Biochemist: The target is ADP-ribosylation factor-like protein 2 from a flowering plant, with this sequence: MGLLSIIRKIKRKEKEMRILMVGLDNSGKTTIVLKINGEDTSVISPTLGFNIKTISYQKYTLNIWDVGGQRTIRSYWRNYFEQTDGLVWVVDSSDLRRLDDCKMELDNLLKEERLSGASLLIFANKQDIKGALTPEEIAKVLNLENMDKTRHWKIVGCSAYTGEGLLEGFDWLVQDIASRIYMLD

The starting minibinder is: SRKALKKLIKRETKRAIKNAKKTRNRARRLNYNIYKFLVKRDGKKKLKEYKKEYKKQLRQINARFEKKVKEIRELEREAQ

Predicted structure:
């Protein structure tokens, strides 16, 4: 009985949930990662390449790849697609000027066959800022209603500044991923 | 039987460590490839900064691996 529990724990260490965090530069994705991990968010530098964070979330281990969103680096996103269980797309809901670019980049990501099995979480970030579009408005801009029916997705309004919405988003993502991984036996 | 389960724990421990090594090696390779890209893009002007960031990320990758191996081996010891 105790030995079987040890075997299950070892197997969980082998199968971390791999999460790819992407979004345009200045979307707040690094702040989200630090906030959910309880780290200091008062000093944030632009992500030049990537950061890997291992986070204990509930009884799961998340391996989060926070990848730089600057235009010159976006061509490198495809190097991170393999073995991705969850894709988190972070949107600056207050930056109306770049929403068309945001849609274009998301559409390009979703064409990628290597991501076809990944759960998709969209954070409509910066809801604390006056004038930010609602999650419903962001969903319309991104044309999420016409999403391929085989993809599990959810949009959540959030603020990396206040922390609101982050747990709701990660709860859904982790639960959706877990339903696939632990049904593979 | 208890003996059979302990044997399985040893086998699963080796497999988990092997897979952790594969994950570490992939991350180290990607880290190096990103470093090379940034140096190629921006030239010698930012070499020192990019080398510093590369080494920082390498330490984090290695530390995450060491922590994971330590946790797996601790679980194996609990089975003793």
């Amino acid at each position: 009985m105790g030995l079987l529990s040890i075997i299950r724990k070892i197997k969980r260490k082998e199968k971390e949930m791999r999460i790819l965090m992407v979004g345009l530069d200045n979307s707040g994705k690094t702040t989200i990662v630090l906030k959910i991990n309880g780290e200091d968010t008062s000093v944030i530098s632009p992500t030049l390449g990537f950061n890997i964070k291992t986070i204990s979330y509930q009884k799961y281990t998340l391996n989060i790849w926070d990848v730089g969103g600057q235009r010159t680096i976006r061509s490198y996103w495809r190097n991170y697609f393999e073995q991705t269980d969850g894709l988190v797309w972070v949107v600056d809901s207050s930056d109306l000027r770049r929403l068309d670019d945001c849609k274009m980049e998301l559409d390009n990501l979703l064409k990628e066959e290597r991501l076809s099995g990944a759960s998709l979480l969209i954070f409509a970030n910066k809801q604390d800022i006056k004038g930010a579009l609602t999650p419903e408005e962001i969903a319309k801009v991104l044309n999420l209603e016409n999403m391929d029916k085989t993809r599990h997705w959810k949009i959540v309004g959030c603020s990396a500044y206040t922390g609101e919405g982050l747990l709701e988003g990660f709860d859904w993502l982790v639960q959706d991923i877990a339903s696939r991984i632990y049904m593979l036996d | 039987s208890r003996k059979a389960l302990k044997k399985l724990i040893k086998r699963e421990t080796k497999r988990a460590i092997k897979n952790a090594k594969k994950t570490r090696n992939r991350a180290r390779r990607l880290n190096y490839n990103i470093y090379k890209f940034l140096v190629k893009r921006d030239g010698k002007k930012k070499l020192k900064e990019y080398k510093k960031e590369y080494k920082k990320q390498l330490r984090q990758i290695n530390a995450r691996f060491e922590k994971k191996v330590k946790e797996i081996r601790e679980l194996e010891r609990e089975a003793q």

Structural biologist: All the structures and effects on binding we discuss are computed predictions, and none is a laboratory measurement.

Biochemist: What happens when the binder takes Arg64Tyr and Ile72Ala together?

Structural biologist: The variant ranks worse, so the starting design remains our baseline. Both positions are on the binder's second helix, where Arg64 lies against target Ile52 and Thr54, and Ile72 against target Lys13. With both replaced, the binder cannot be placed reliably. Alanine may be too short to cover the lysine, but the two effects cannot be separated.

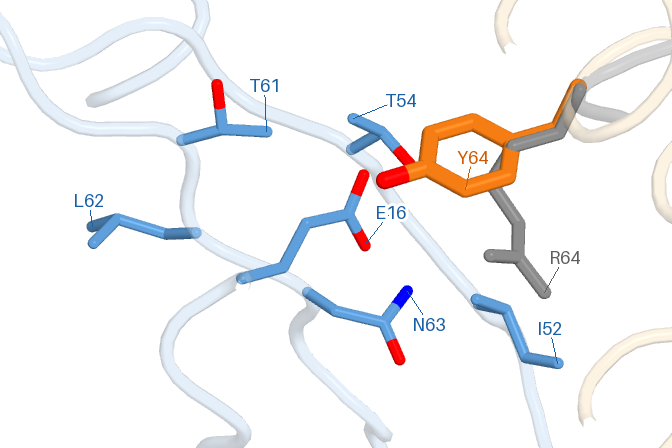
Arg64Tyr is overlaid on the earlier pose, with the old side chain gray, the new one orange, and target residues including Ile52, Thr54 and Asn63 blue. The close-ups each come from a single predicted structure, whose polar contacts are dashed; the discussion ignores those that don't recur across predictions.

Biochemist: How about Glu49Leu with Glu71Lys, on the same helix?

Structural biologist: Predicted affinity falls. In the baseline, Glu49 only grazes target Leu48, while Glu71 forms a salt bridge with target Lys13. The variant has no dependable binding pose. Putting one lysine opposite another plausibly turns attraction into repulsion, although Glu49Leu could also contribute.

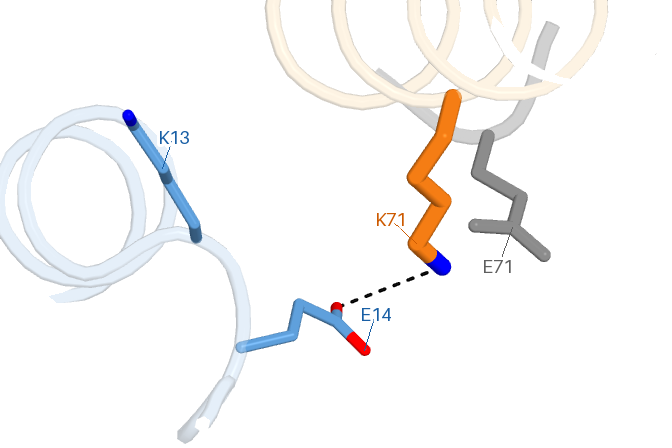
Glu71Lys is shown with target Lys13 and Glu14.

Biochemist: What does Lys22Arg do on the binder's first helix?

Structural biologist: It ranks about the same and is not kept. The positive charge is preserved, and neither side chain makes a lasting contact with the target.

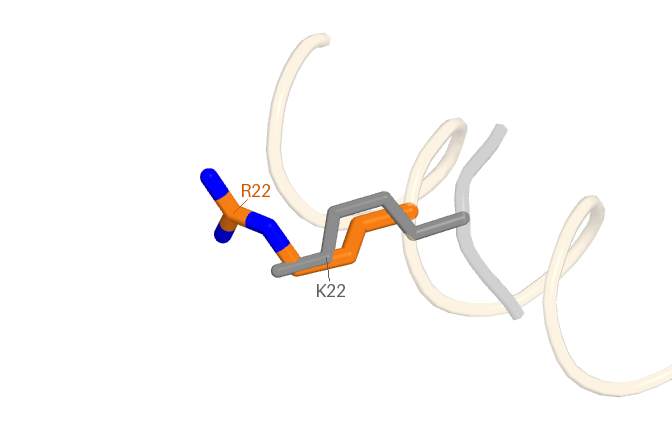
Lys22Arg is shown with no target residue near enough to draw.

Biochemist: And Tyr50Asp, on the second helix?

Structural biologist: That is predicted to be harmless, and the baseline stays. Tyr50 rests against Leu48 in a target loop, whereas aspartate has no consistent partner. This particular contact seems dispensable.

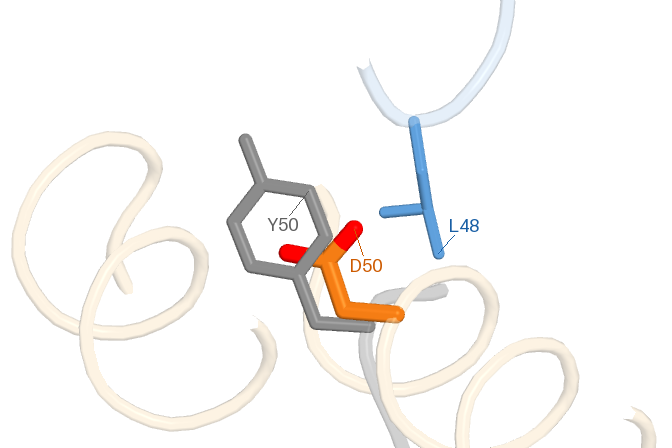
Tyr50Asp is shown beside target Leu48.

Biochemist: What about combining Asn31Met and Lys56Ser?

Structural biologist: Predicted binding is stronger, and both enter the baseline. On the first helix, Met31 meets target Phe50, as Asn31 does. Position 56, on the second helix, has no stable target contact as either lysine or serine. Nonpolar methionine is a reasonable neighbour for an aromatic ring, but this pair does not tell us which replacement matters.

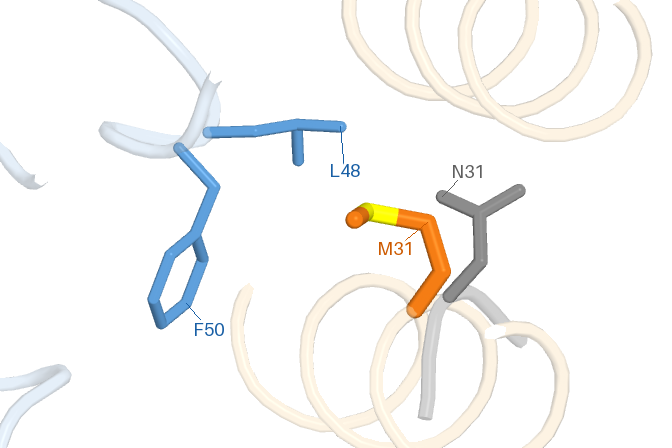
Asn31Met is shown with target Leu48 and Phe50.

Biochemist: How does Glu53Met fare?

Structural biologist: It ranks lower, so Glu53 stays. From the second helix, the glutamate touches target Leu48, and methionine touches both that residue and target Thr47. These contacts do not explain the decline.

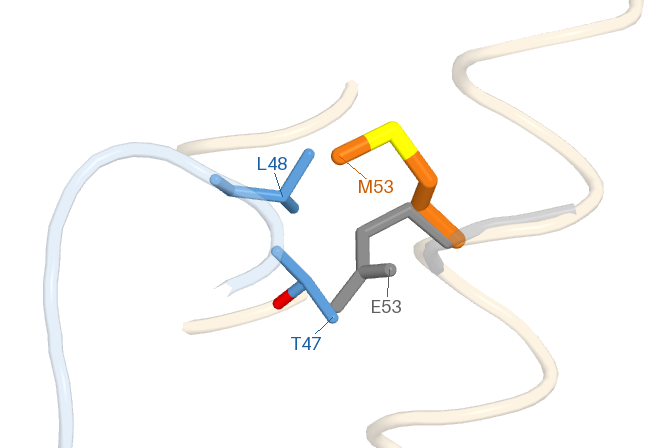
Glu53Met is shown near target Thr47 and Leu48, with the old binder overlaid on the new pose.

Biochemist: And Gln60Phe, further along that helix?

Structural biologist: It is predicted to be harmful and is dropped. Gln60 just brushes target Asn51, and with phenylalanine the binder's placement becomes uncertain. A bulky nonpolar ring may be a poor match for that polar neighbour.

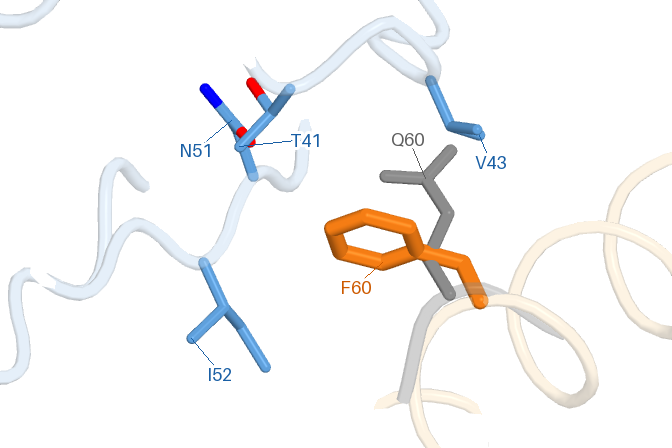
Gln60Phe is shown with target Thr41, Val43, Asn51 and Ile52.

Biochemist: What comes of Tyr54Met?

Structural biologist: Predicted affinity is essentially unchanged, and Tyr54 remains. Either side chain on the second helix only skims target Leu48, which suggests that the ring contributes little to the interface.

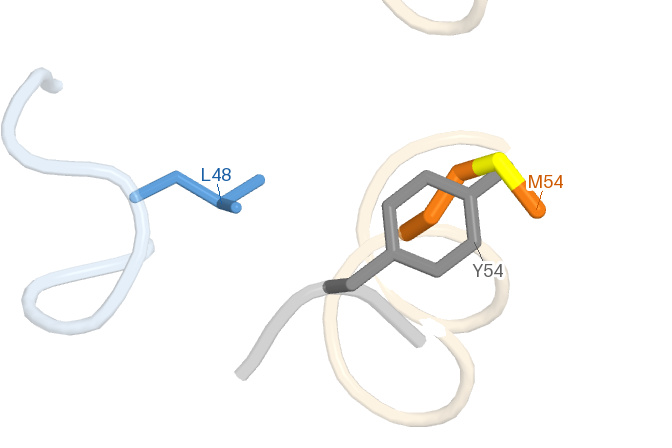
Tyr54Met is shown beside target Leu48.

Biochemist: What if position 31 changes again, with Met31Ser?

Structural biologist: The variant ranks about level with the baseline, which keeps Met31. Serine still touches target Phe50, and contacts appear elsewhere, including binder Tyr50 with target Leu48. Since a small polar residue does about as well, methionine's hydrophobic bulk is not a sufficient explanation for the earlier gain.

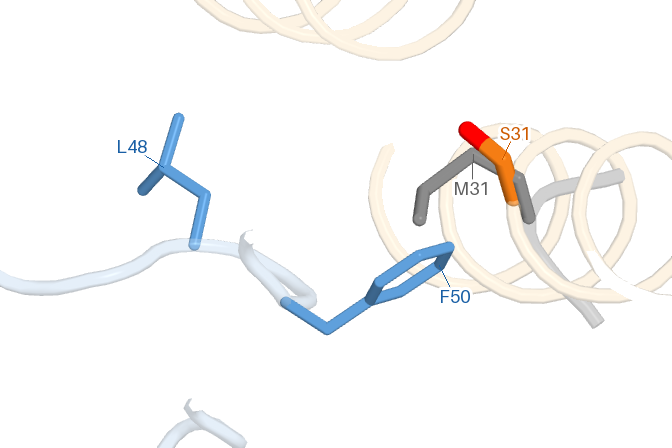
Met31Ser is shown with target Leu48 and Phe50.

Biochemist: And Met31Leu together with Glu71Lys?

Structural biologist: Predicted binding is far weaker, and neither is kept. The baseline has Met31 against target Phe50 and Glu71 paired with target Lys13, while the variant yields no trustworthy pose. Glu71Lys now appears in two variants that rank worse, making the charge reversal a likely cause. It never appears alone, though, so leucine may share the blame.

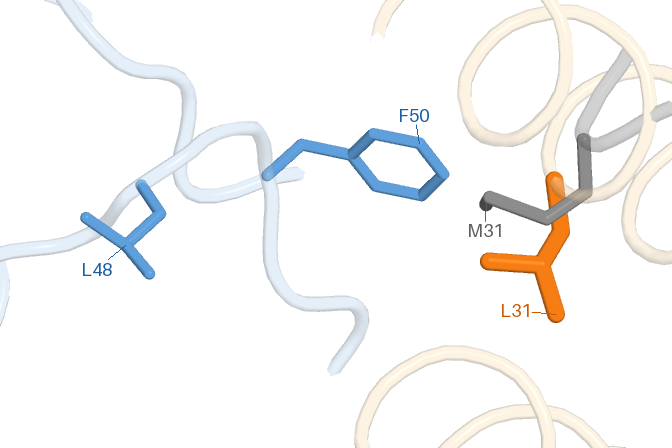
Met31Leu is shown with target Leu48 and Phe50.

Biochemist: What does Ala27Asn do on the first helix?

Structural biologist: The ranking hardly moves, so Ala27 stays. Both residues lie against target Trp65, so there seems to be room for a somewhat larger, polar side chain, with no clear benefit.

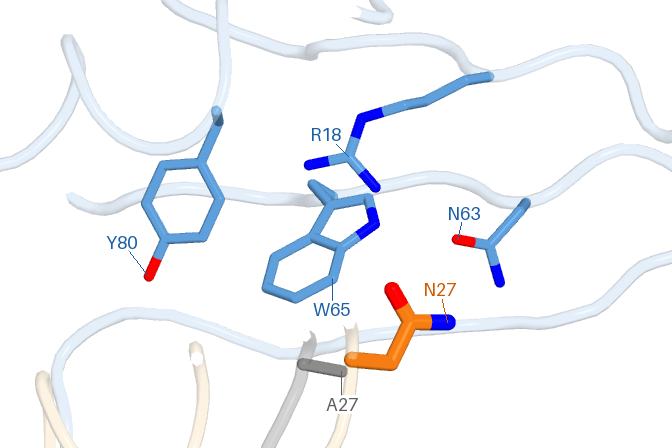
Ala27Asn is shown with target Arg18, Asn63, Trp65 and Tyr80.

Biochemist: And Leu30Asn, about a turn further on?

Structural biologist: Predicted affinity falls, and Leu30 is retained. The leucine nestles among target Trp65, Tyr76 and Tyr80, while the asparagine variant has no well-defined pose. That aromatic cluster probably favors a nonpolar partner, since burying an amide is costly without hydrogen bonds to compensate.

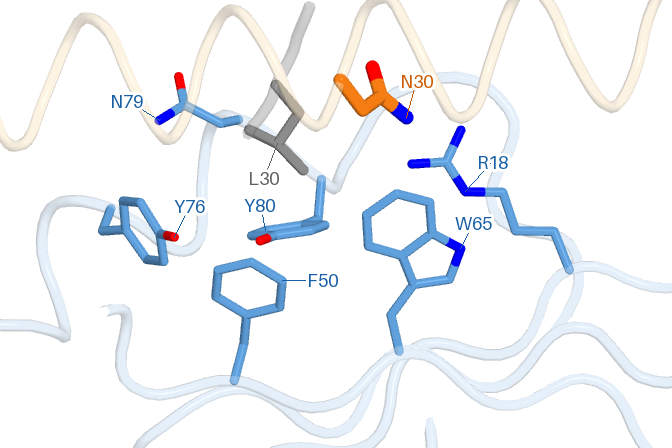
Leu30Asn is shown among target residues including Trp65, Tyr76 and Tyr80.

Biochemist: What happens with Arg26Trp?

Structural biologist: It ranks better and becomes the baseline. Arg26, on the first helix, hydrogen bonds to target Gln83 but sits near the like charge of target Arg18. Tryptophan instead spreads over the target's strands, touching Arg18, Ile19, Leu20, Asn63 and Trp65, and hydrogen bonds to target Thr84. The gain plausibly combines less repulsion with broad packing by the indole ring. Binder Asn19 also changes hydrogen-bond partners, so the effect may not be entirely local.

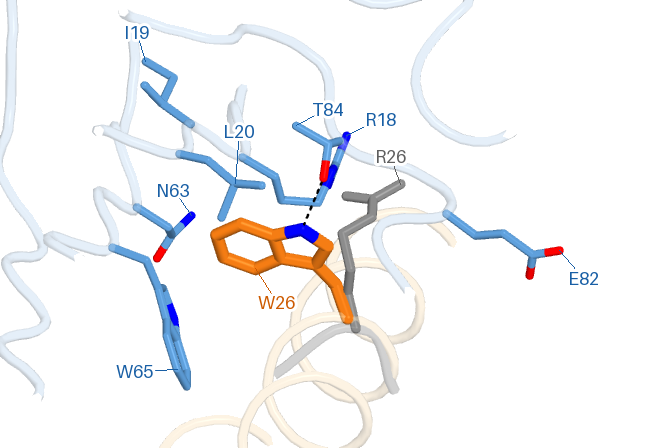
Arg26Trp is shown with target residues including Arg18, Leu20, Trp65 and Thr84, with the old binder overlaid on the new pose.

Biochemist: How about Glu12Leu, earlier in that helix?

Structural biologist: Predicted affinity rises, and this replacement is carried forward too. Glu12 touches target Lys11 but lies close to the negative charge of target Glu14. Leucine keeps the lysine contact and adds target Ile7. It probably helps by removing an unfavorable charge and extending the nonpolar contact with the target's N-terminal helix.

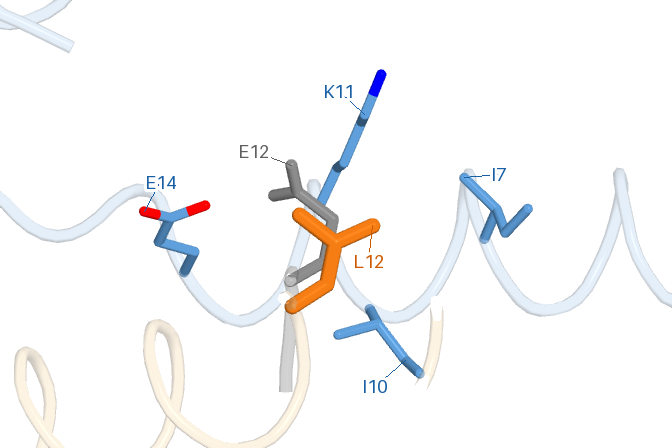
Glu12Leu is shown with target Ile7, Ile10, Lys11 and Glu14.

Biochemist: What about a different aromatic residue, with Trp26Tyr?

Structural biologist: That ranks far lower, so Trp26 stays. On the target, tyrosine still touches Arg18 and Trp65 but loses Ile19, Leu20 and Asn63, and it hydrogen bonds to the Asn79 backbone instead of Thr84. Binder Thr23 also loses its hydrogen bonds to target Glu16 and Arg18. Tyrosine is uncharged too, so tryptophan's advantage seems to depend on its size and shape, beyond simply removing a charge.

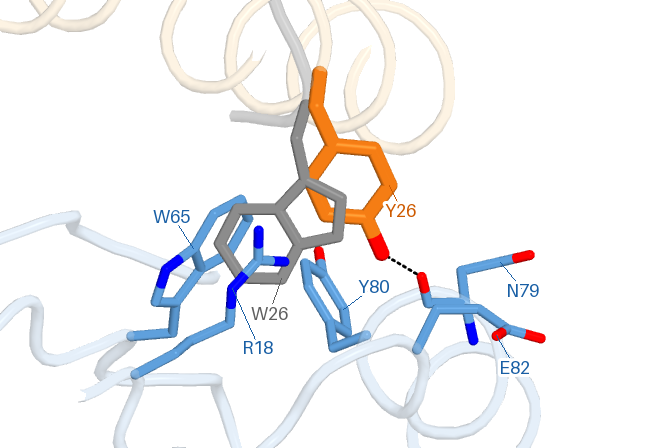
Trp26Tyr is shown with target residues including Arg18, Trp65 and Asn79, with the old binder overlaid on the new pose.

Biochemist: Which design ranks highest overall?

Structural biologist: The one carrying Glu12Leu, Arg26Trp, Asn31Met and Lys56Ser. It ranks far better than the start, and its interface is predicted with confidence. Its sequence is: SRKALKKLIKRLTKRAIKNAKKTRNWARRLMYNIYKFLVKRDGKKKLKEYKKEYKSQLRQINARFEKKVKEIRELEREAQ

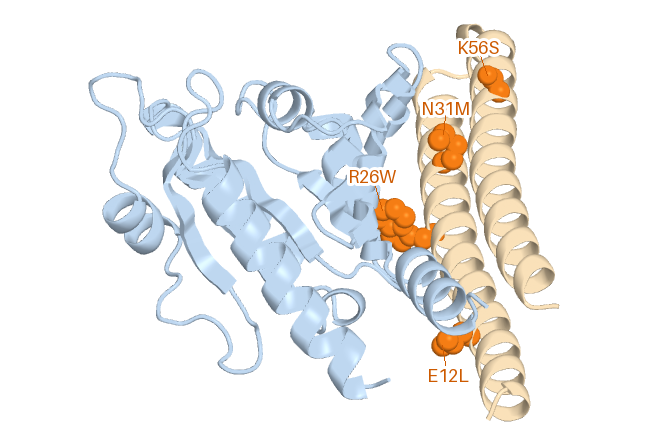
The final complex is shown with the target pale blue, the binder pale orange, and side chains that differ from the start as orange spheres.

Biochemist: So what does this target want from a binder?

Structural biologist: The predictions favor a largely nonpolar face on the binder's first helix. The clearest preferences are tryptophan at 26 against the target's strands, leucine at 30 against target Trp65 and Tyr80, and leucine at 12 beside target Ile7. Binder Leu5, Ile9, Ile34 and Phe37 extend that face in the model, though no variant probes them.

On the second helix, the predictions favor keeping Glu71 opposite target Lys13, along with Arg64 and Ile72, although that evidence comes only from paired replacements. Binder positions 22, 27, 31, 50 and 54 each tolerate at least one alternative.

They disfavor arginine or tyrosine at 26, asparagine at 30 and, probably, like charges facing each other across the interface. Nor do they reward hydrophobicity everywhere: methionine at 53 and phenylalanine at 60 both rank below the polar residues they replace.